A nanobody against the strand and helix of a ubiquitin-like domain

A site made of a β-strand beside a helix poses two chemical problems at once. The exposed backbone needs hydrogen-bond partners, while the neighbouring side chains, some oily and some charged, need a complementary surface. Here that site belongs to a ubiquitin-like domain-containing protein from Sclerotiniaceae, and the binder is a nanobody. All structures and binding outcomes below come from computation, not measurement.

Target sequence: MRSSSRGPETPTPASRESKPEPGTGNDIGANSDKPKTIPIKVVDQQGTEITFKIKRNKPLQKIIDAYCSHKEIRDQKMVRFTFDGDRVQTNDTADSLEMDEEGRIDVFFEQQGGGLDN

Starting nanobody: QVQLQESGGGLVQAGGSLRLSCAASGSISSINRMGWYRQAPGKQREFVAISINGVDMIAGSVKGRFTISRDNAKNTVYLQMNSLEPEDTAVYYCNVQHRRRTYWGQGTQVTVSA

A model of the two together, with the target as the first chain:
């Protein structure tokens, strides 16, 4: 049995826009809200993966530092980190490199044996 | 100089959850690195999850099931362990690096029964 009188109070479509308005004081949407966290896997030449979680607007250098510390790589000149074949630069972020929902960074070791201990 | 207090281990059925805690105390200014390792009988100790300088590192074997978090005001690190499997059975060790010295907890047993 169906009732078709004033049953569904269907609200107007929620076309609420949250984009910023020029000249608005404290509520400027151009300022970033909460940056999202992205998983980025770092893959070495042997296929070993470590997953990092980082905010999309933070420098990927933080991943490089954490990786090198974990692998006991004391001289970062001994390794190269690339995204899509290009070296990750000091101020690159997941956002600046336009990573999707997750990222992949490849790491290559430049030398073997010099000053590194297994 | 740094004392670690671990808690939260125990026996749980597969599919269950546990939350480990490790509080650091003593002569502490700031701690850059806190995390968890585990060692199953007859196996090498392996990294599980580490929180360092605002970045979380997570081992592939527990990705999507384990989450690390920390409370800097309490110098405490947590490991939330979900969807536990018998293969997760191990002694879990808290690990802290402070002023380039490494500290280990005494270990907490986690046993996951089928």
């Amino acid at each position: 049995m169906r009732s078709s009188s004033r049953g569904p109070e269907t609200p107007t479509p929620a076309s609420r826009e949250s984009k910023p308005e020029p000249g608005t004081g404290n509520d400027i949407g151009a300022n970033s809200d909460k940056p999202k966290t992205i998983p980025i896997k770092v893959v070495d030449q042997q296929g070993t993966e470590i997953t990092f979680k980082i905010k999309r607007n933070k420098p990927l250098q933080k991943i490089i530092d954490a990786y090198c510390s974990h692998k006991e790589i004391r001289d970062q000149k001994m390794v190269r980190f690339t995204f899509d074949g290009d070296r990750v630069q000091t101020n690159d972020t997941a956002d600046s490199l336009e990573m999707d929902e997750e990222g992949r960074i490849d790491v290559f070791f430049e030398q073997q044996g010099g000053g590194l201990d297994n | 100089q740094v004392q670690l207090q671990e808690s939260g281990g125990g026996l749980v059925q597969a599919g269950g959850s546990l939350r480990l805690s490790c509080a650091a105390s003593g002569s502490i200014s700031s701690i850059n690195r806190m995390g968890w390792y585990r060692q199953a009988p007859g196996k090498q100790r392996e990294f599980v999850a580490i929180s360092i300088n605002g970045v979380d590192m997570i081992a592939g074997s527990v990705k999507g099931r384990f989450t690390i978090s920390r409370d800097n005001a309490k110098n405490t690190v947590y490991l939330q362990m979900n969807s536990l499997e018998p293969e997760d059975t191990a002694v879990y060790y808290c690990n802290v690096q402070h002023r380039r010295r490494t500290y280990w907890g005494q270990g907490t047993q986690v046993t996951v029964s089928a």

Numbering is sequential along each chain, without an antibody scheme. Initially, nanobody Asp56 and Ile58, in CDR2, form backbone hydrogen bonds with target Lys53 and Thr51, while nanobody Val55 and Met57 bridge strand and helix. Each variant derives from the parent, the best design so far.

The first variant has arginine in place of Ile52, which grazes target Ala66, and valine in place of Ile58, which also rests against target Lys53. Predicted affinity decreases sharply. No reliable pose emerges, so neither mutation can be singled out.

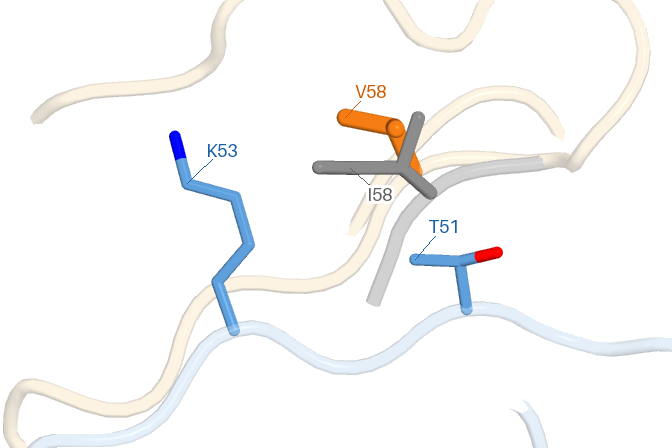
Valine (orange) in place of Ile58 (gray), overlaid on the parent's pose beside target Thr51 and Lys53 (blue). Here and below, any dashes link polar atoms that lie close in one sampled model; the text goes by what most predictions agree on, which may be fewer bonds.

The next carries serine in place of nanobody Ile50, a CDR2 residue that brushes target His70, and tyrosine in place of Val55, which nestles against target Phe52, Ile54 and Lys62. The calculation strongly disfavors it. Its placement is uncertain, but a ring may be too large for the valine's niche.

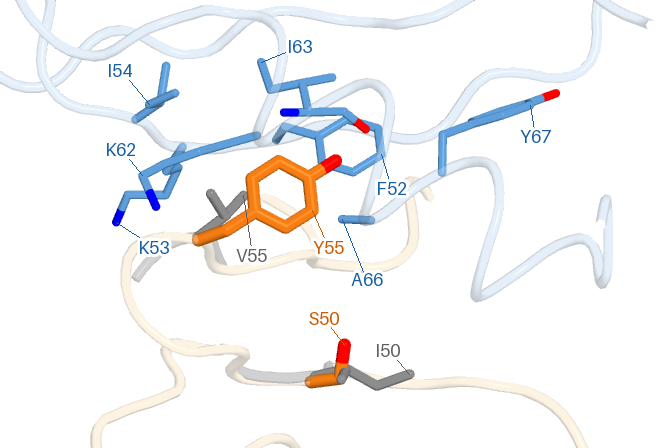
Tyr55 and Ser50 overlaid on the parent's pose, near target Phe52, Ile54 and Lys62.

Tyrosine in place of Val55 is then paired with histidine in place of Ile58, altering the neighbours of target Phe52 and Lys53. Predicted affinity falls steeply. No dependable pose results, and the shared tyrosine is a plausible but unproven cause.

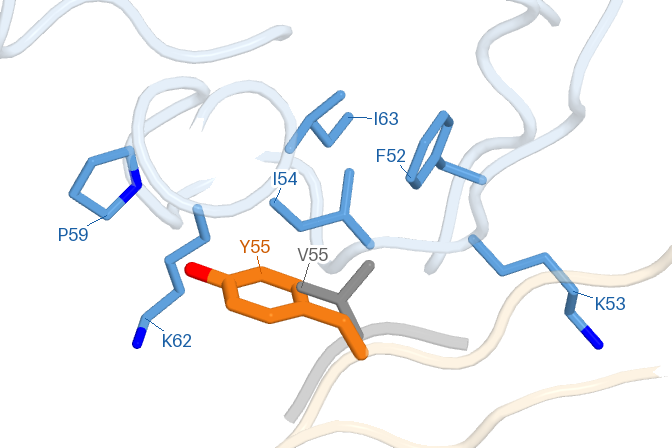
Tyr55 overlaid on the parent's pose, near target Phe52, Ile54 and Lys62.

Arginine in place of Val55 accompanies valine in place of Met57, whose side chain lies against target Ile50, Phe52, Ala66 and His70. This pair is heavily disfavored. The complex cannot be modelled confidently, perhaps because a charge enters a largely nonpolar patch while valine lacks methionine's reach.

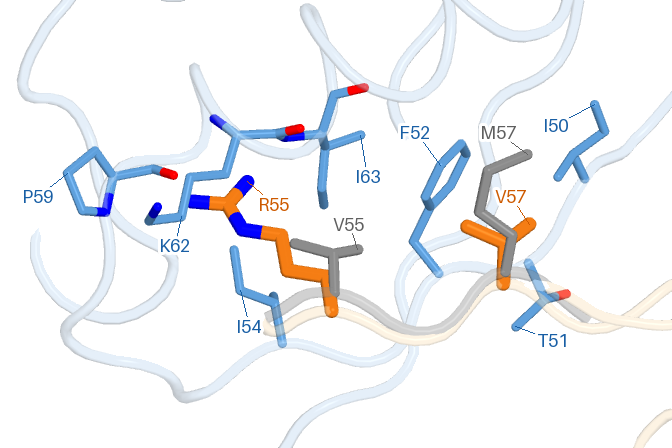
Val57 and Arg55 overlaid on the parent's pose, near target Ile50, Phe52 and Lys62.

Glycine in place of Ser30 (CDR1) and tryptophan in place of His98 (CDR3) alter residues with no lasting target contact. Predicted affinity is essentially unchanged, and the parent stays. The new residues make no lasting contact either, which probably explains the indifference.

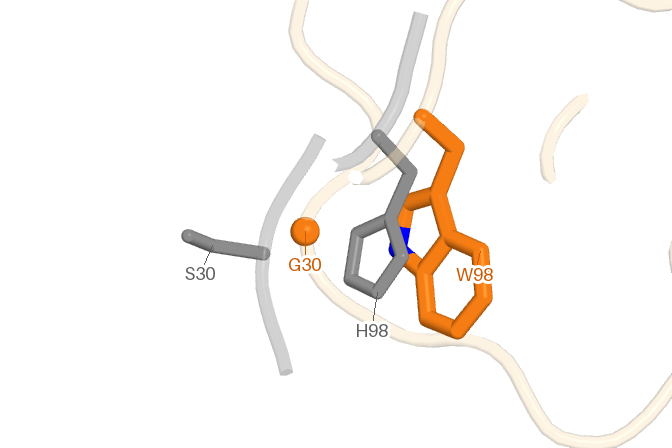
Gly30 and Trp98, with no target residue close enough to draw.

The following variant puts lysine in place of Arg33, a CDR1 residue that skims target His70, and leucine in place of Ile58, beside target Thr51 and Lys53. Predicted affinity increases greatly, and this becomes the parent. Lys33 has no persistent contact, while Leu58 keeps the same hydrogen bond and packing partner. Leucine may fit better, or losing arginine may help; the contacts do not settle it.

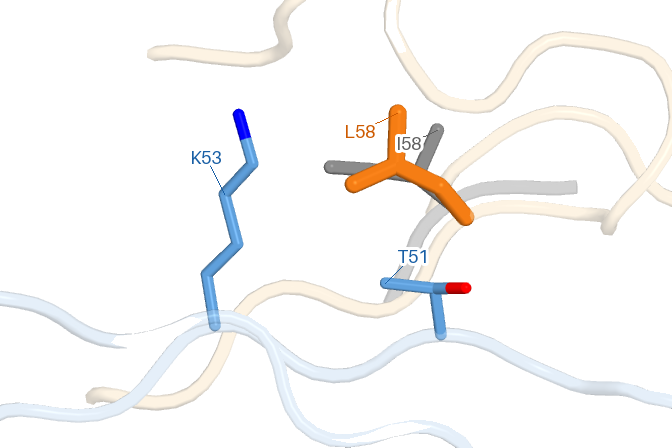
Leucine in place of Ile58, beside target Thr51 and Lys53.

On this parent, phenylalanine in place of Asn53, which lightly touches target Lys62, joins leucine in place of Val55, the neighbour of target Phe52, Ile54 and Lys62. The calculation disfavors this CDR2 pair. Phe53 meets target Asp65 and Ala66, while Leu55 exchanges target Phe52 for Ile63. Losing the aromatic partner may outweigh the added helix contacts.

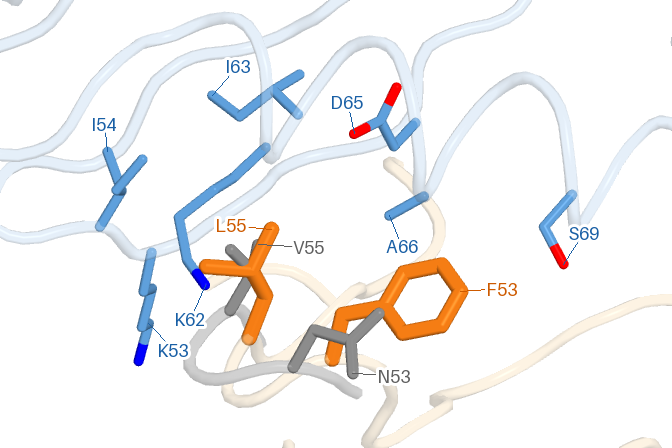
Leu55 and Phe53 near target Ile54, Lys62, Ile63, Asp65 and Ala66.

Next come lysine in place of Gly54, which grazes target Lys53, and glutamine in place of Asp56, that lysine's backbone partner. Predicted affinity decreases markedly. No trustworthy pose is found, although making CDR2 more positive beside a lysine could cause repulsion.

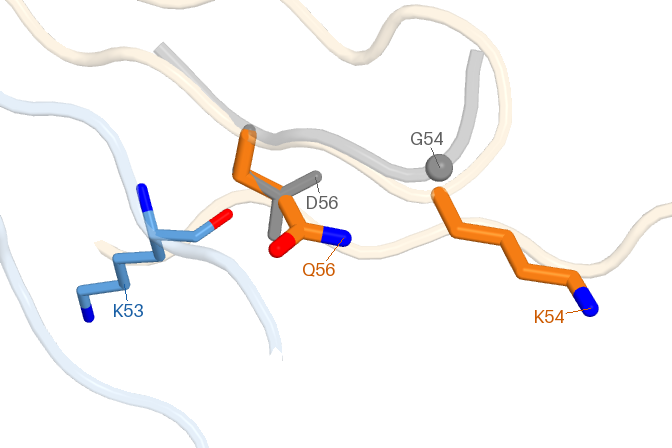
Gln56 and Lys54 overlaid on the parent's pose, beside target Lys53.

Serine in place of nanobody Ile50, near target His70, is combined with tyrosine in place of Asp56, which pairs with target Lys53. The result is a decrease in predicted affinity. Ser50 loses contact, and Tyr56 only brushes target Thr51, Phe52 and Lys53, without the backbone bond. New helix contacts from nanobody Ile52 and Val55 apparently fail to compensate.

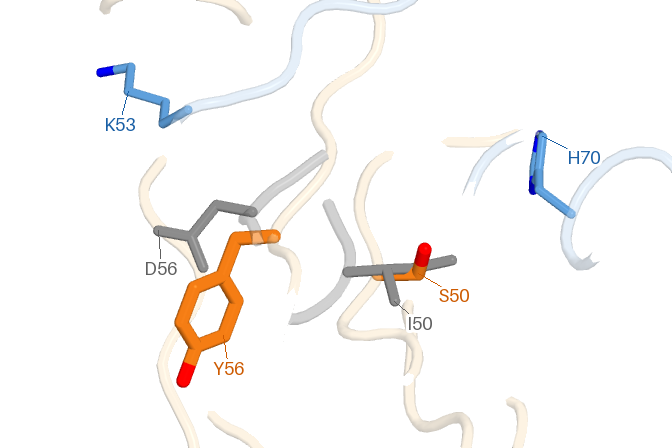
Tyr56 and Ser50 with target Lys53 and His70.

Glycine in place of Ser30 and tryptophan in place of His98 return on the current parent, where both positions still lack stable contacts. The calculation shows no clear preference, and neither mutation is kept. Both new residues again appear to lie outside the interface.

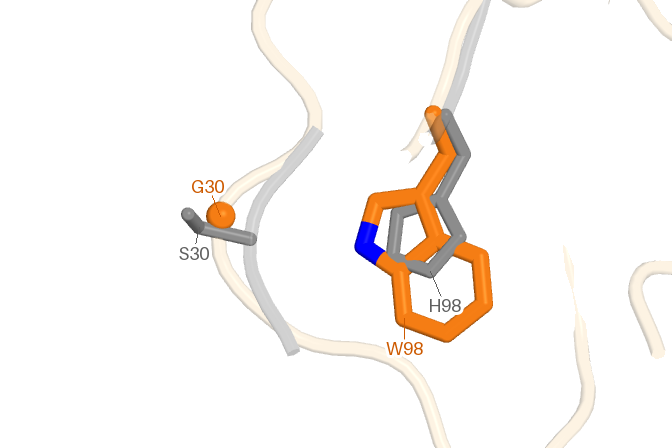
Gly30 and Trp98, with no target residue within drawing range.

Another variant has phenylalanine in place of nanobody Ile50 and alanine in place of Asp56, the neighbours of target His70 and Lys53. Predicted affinity drops substantially. Ala56 keeps the backbone bond, but Phe50 finds no steady partner. Target Ala66 loses nanobody Met57 and gains Ile52, while nanobody Asn53 forms a backbone hydrogen bond to target Lys62, suggesting that the loop settles differently.

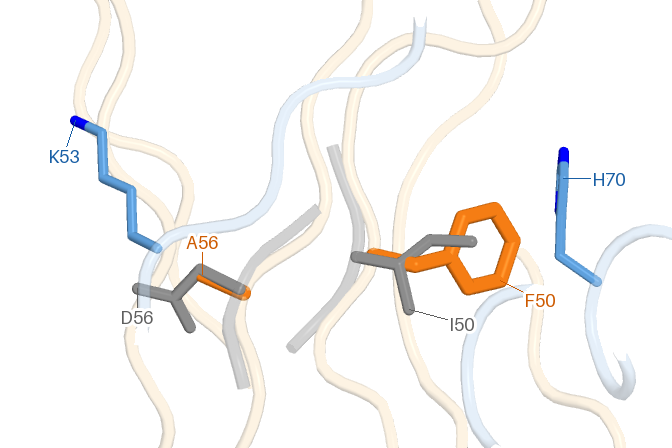
Ala56 and Phe50 with target Lys53 and His70.

Methionine in place of Asp56 and tyrosine in place of Met57 change the partner of target Lys53 and the side chain spanning target Phe52 and His70. The variant is strongly disfavored by the calculation. It has no convincing pose; possibly a rigid ring cannot follow the surface as methionine does.

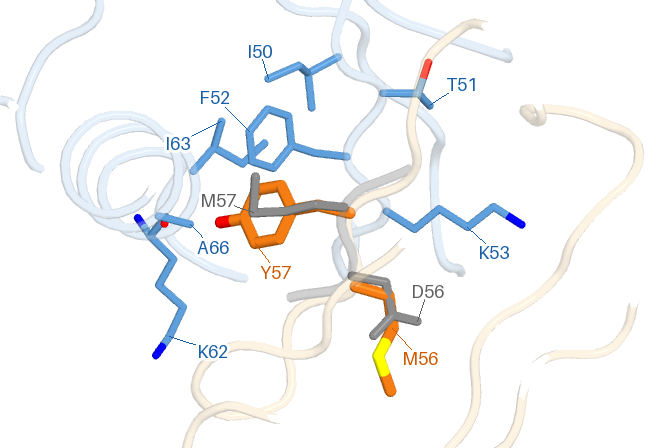
Tyr57 and Met56 overlaid on the parent's pose, near target Ile50, Phe52, Lys53 and Ala66.

With valine in place of nanobody Ile50 and serine in place of Asp56, the residues beside target His70 and Lys53 both shrink. Predicted affinity decreases greatly. Without a reliable pose, contacts cannot explain the loss.

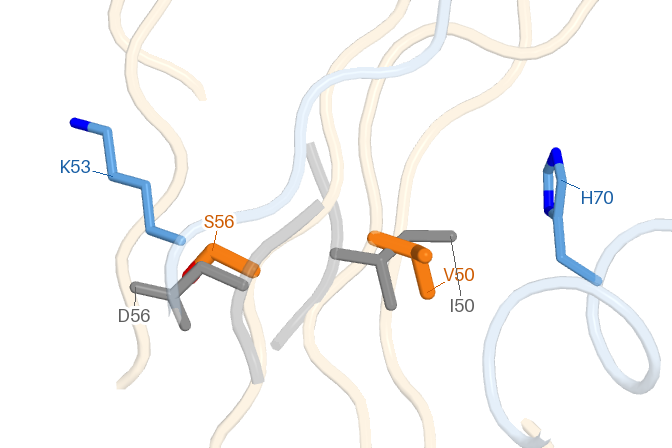
Ser56 and Val50 with target Lys53 and His70.

Threonine in place of nanobody Ile50 and asparagine in place of Asp56 alter those same contacts. The calculation disfavors this pair by a wide margin, and the pose is again uncertain. Asparagine resembles aspartate in shape, so charge may matter, although threonine could equally be responsible.

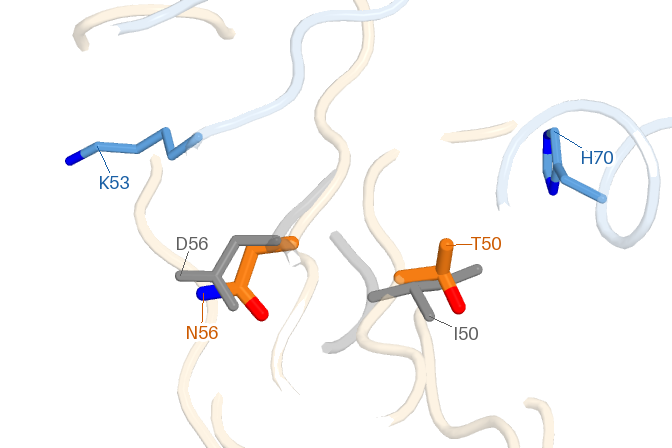
Asn56 and Thr50 with target Lys53 and His70.

Valine in place of Ile28, a CDR1 residue without steady contact, comes with tyrosine in place of Leu58, which bonds to target Thr51 and leans on Lys53. Predicted affinity increases, making this the parent. Val28 remains unengaged, and Tyr58 preserves both interactions. Its ring may offer a broader surface to the lysine's hydrocarbon chain.

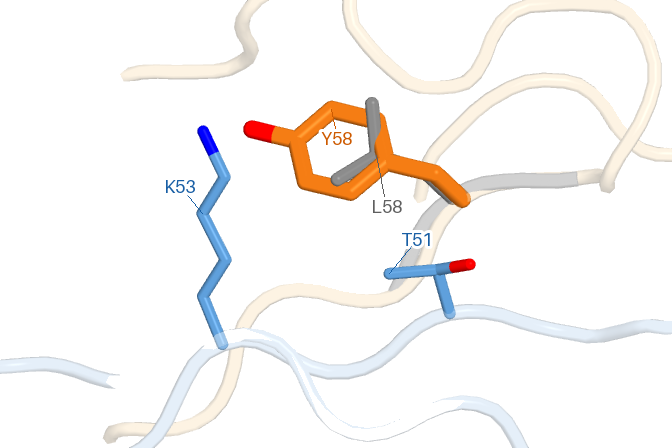
Tyrosine in place of Leu58 beside target Thr51 and Lys53, with the earlier binder overlaid on the new pose.

Leucine in place of Tyr58, against target Lys53, is then combined with tryptophan in place of the noncontacting His98. The calculation disfavors the variant. Leu58 retains the same partners and Trp98 finds none. Because variants with Trp98 are otherwise neutral, losing tyrosine is the likelier cause.

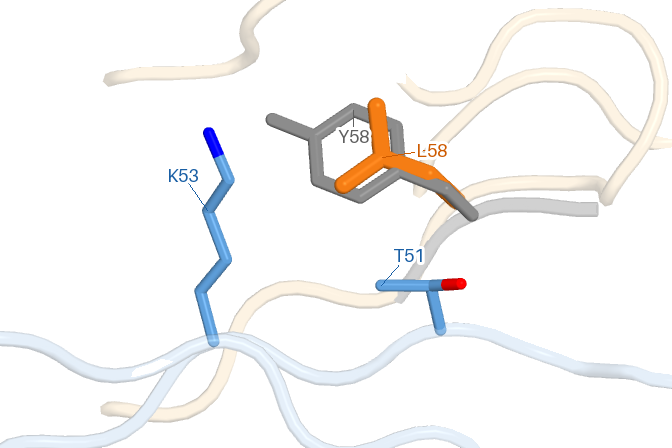
Leucine in place of Tyr58, beside target Thr51 and Lys53.

Serine in place of nanobody Ile50 and glutamine in place of Asp56 revisit the contacts with target His70 and Lys53. Predicted affinity decreases. Gln56 holds the backbone bond, but Ser50 has no stable contact, and framework Phe47 parts from target Ile50. Weaker nonpolar packing or the missing charge may account for this.

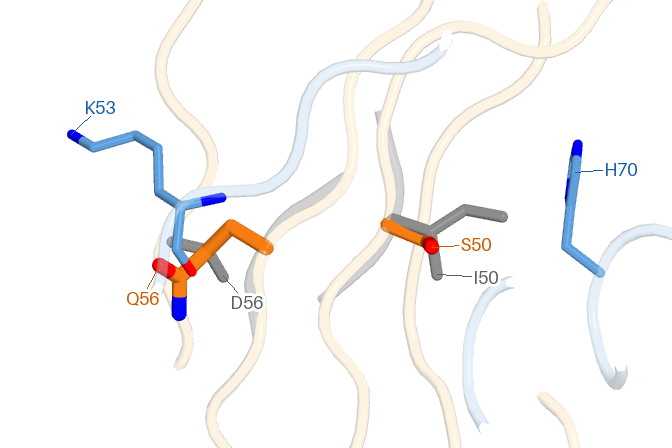
Gln56 and Ser50 with target Lys53 and His70.

The best design overall carries Val28, Lys33 and Tyr58. Its predicted affinity is far above that of the starting nanobody, although its interface is modelled with only moderate confidence.

Final sequence: QVQLQESGGGLVQAGGSLRLSCAASGSVSSINKMGWYRQAPGKQREFVAISINGVDMYAGSVKGRFTISRDNAKNTVYLQMNSLEPEDTAVYYCNVQHRRRTYWGQGTQVTVSA

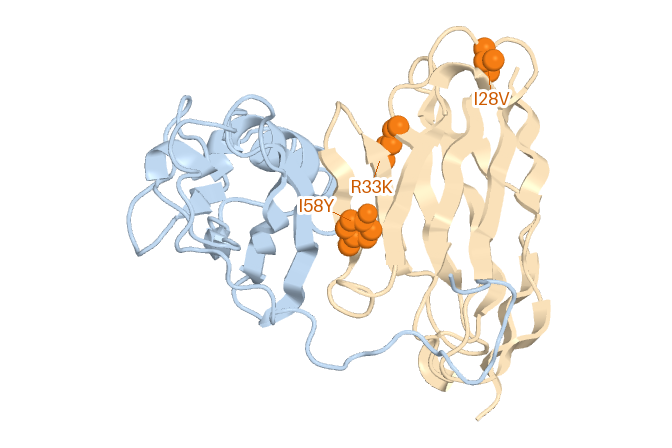
The final complex, with the target pale blue, the nanobody pale orange and its mutated side chains as orange spheres.

The predictions favor a binder that pairs with the target's strand, using the backbones of nanobody positions 56, 58 and 60 against target Lys53, Thr51 and Glu49. Alongside, they favor compact Val55 on target Phe52 and Lys62, and flexible, nonpolar Met57 across target Ile50, Phe52, Ala66 and His70. Framework Phe47 and Lys63 extend the packing. At position 58, tyrosine appears preferable to leucine against target Lys53.

The changes to avoid are larger or charged residues at nanobody position 55, a shorter or aromatic one at 57, and replacement of nanobody Asp56 or Ile50. Every variant bearing one is disfavored by the calculation, although each also carries a second mutation, so the individual preferences remain inferences.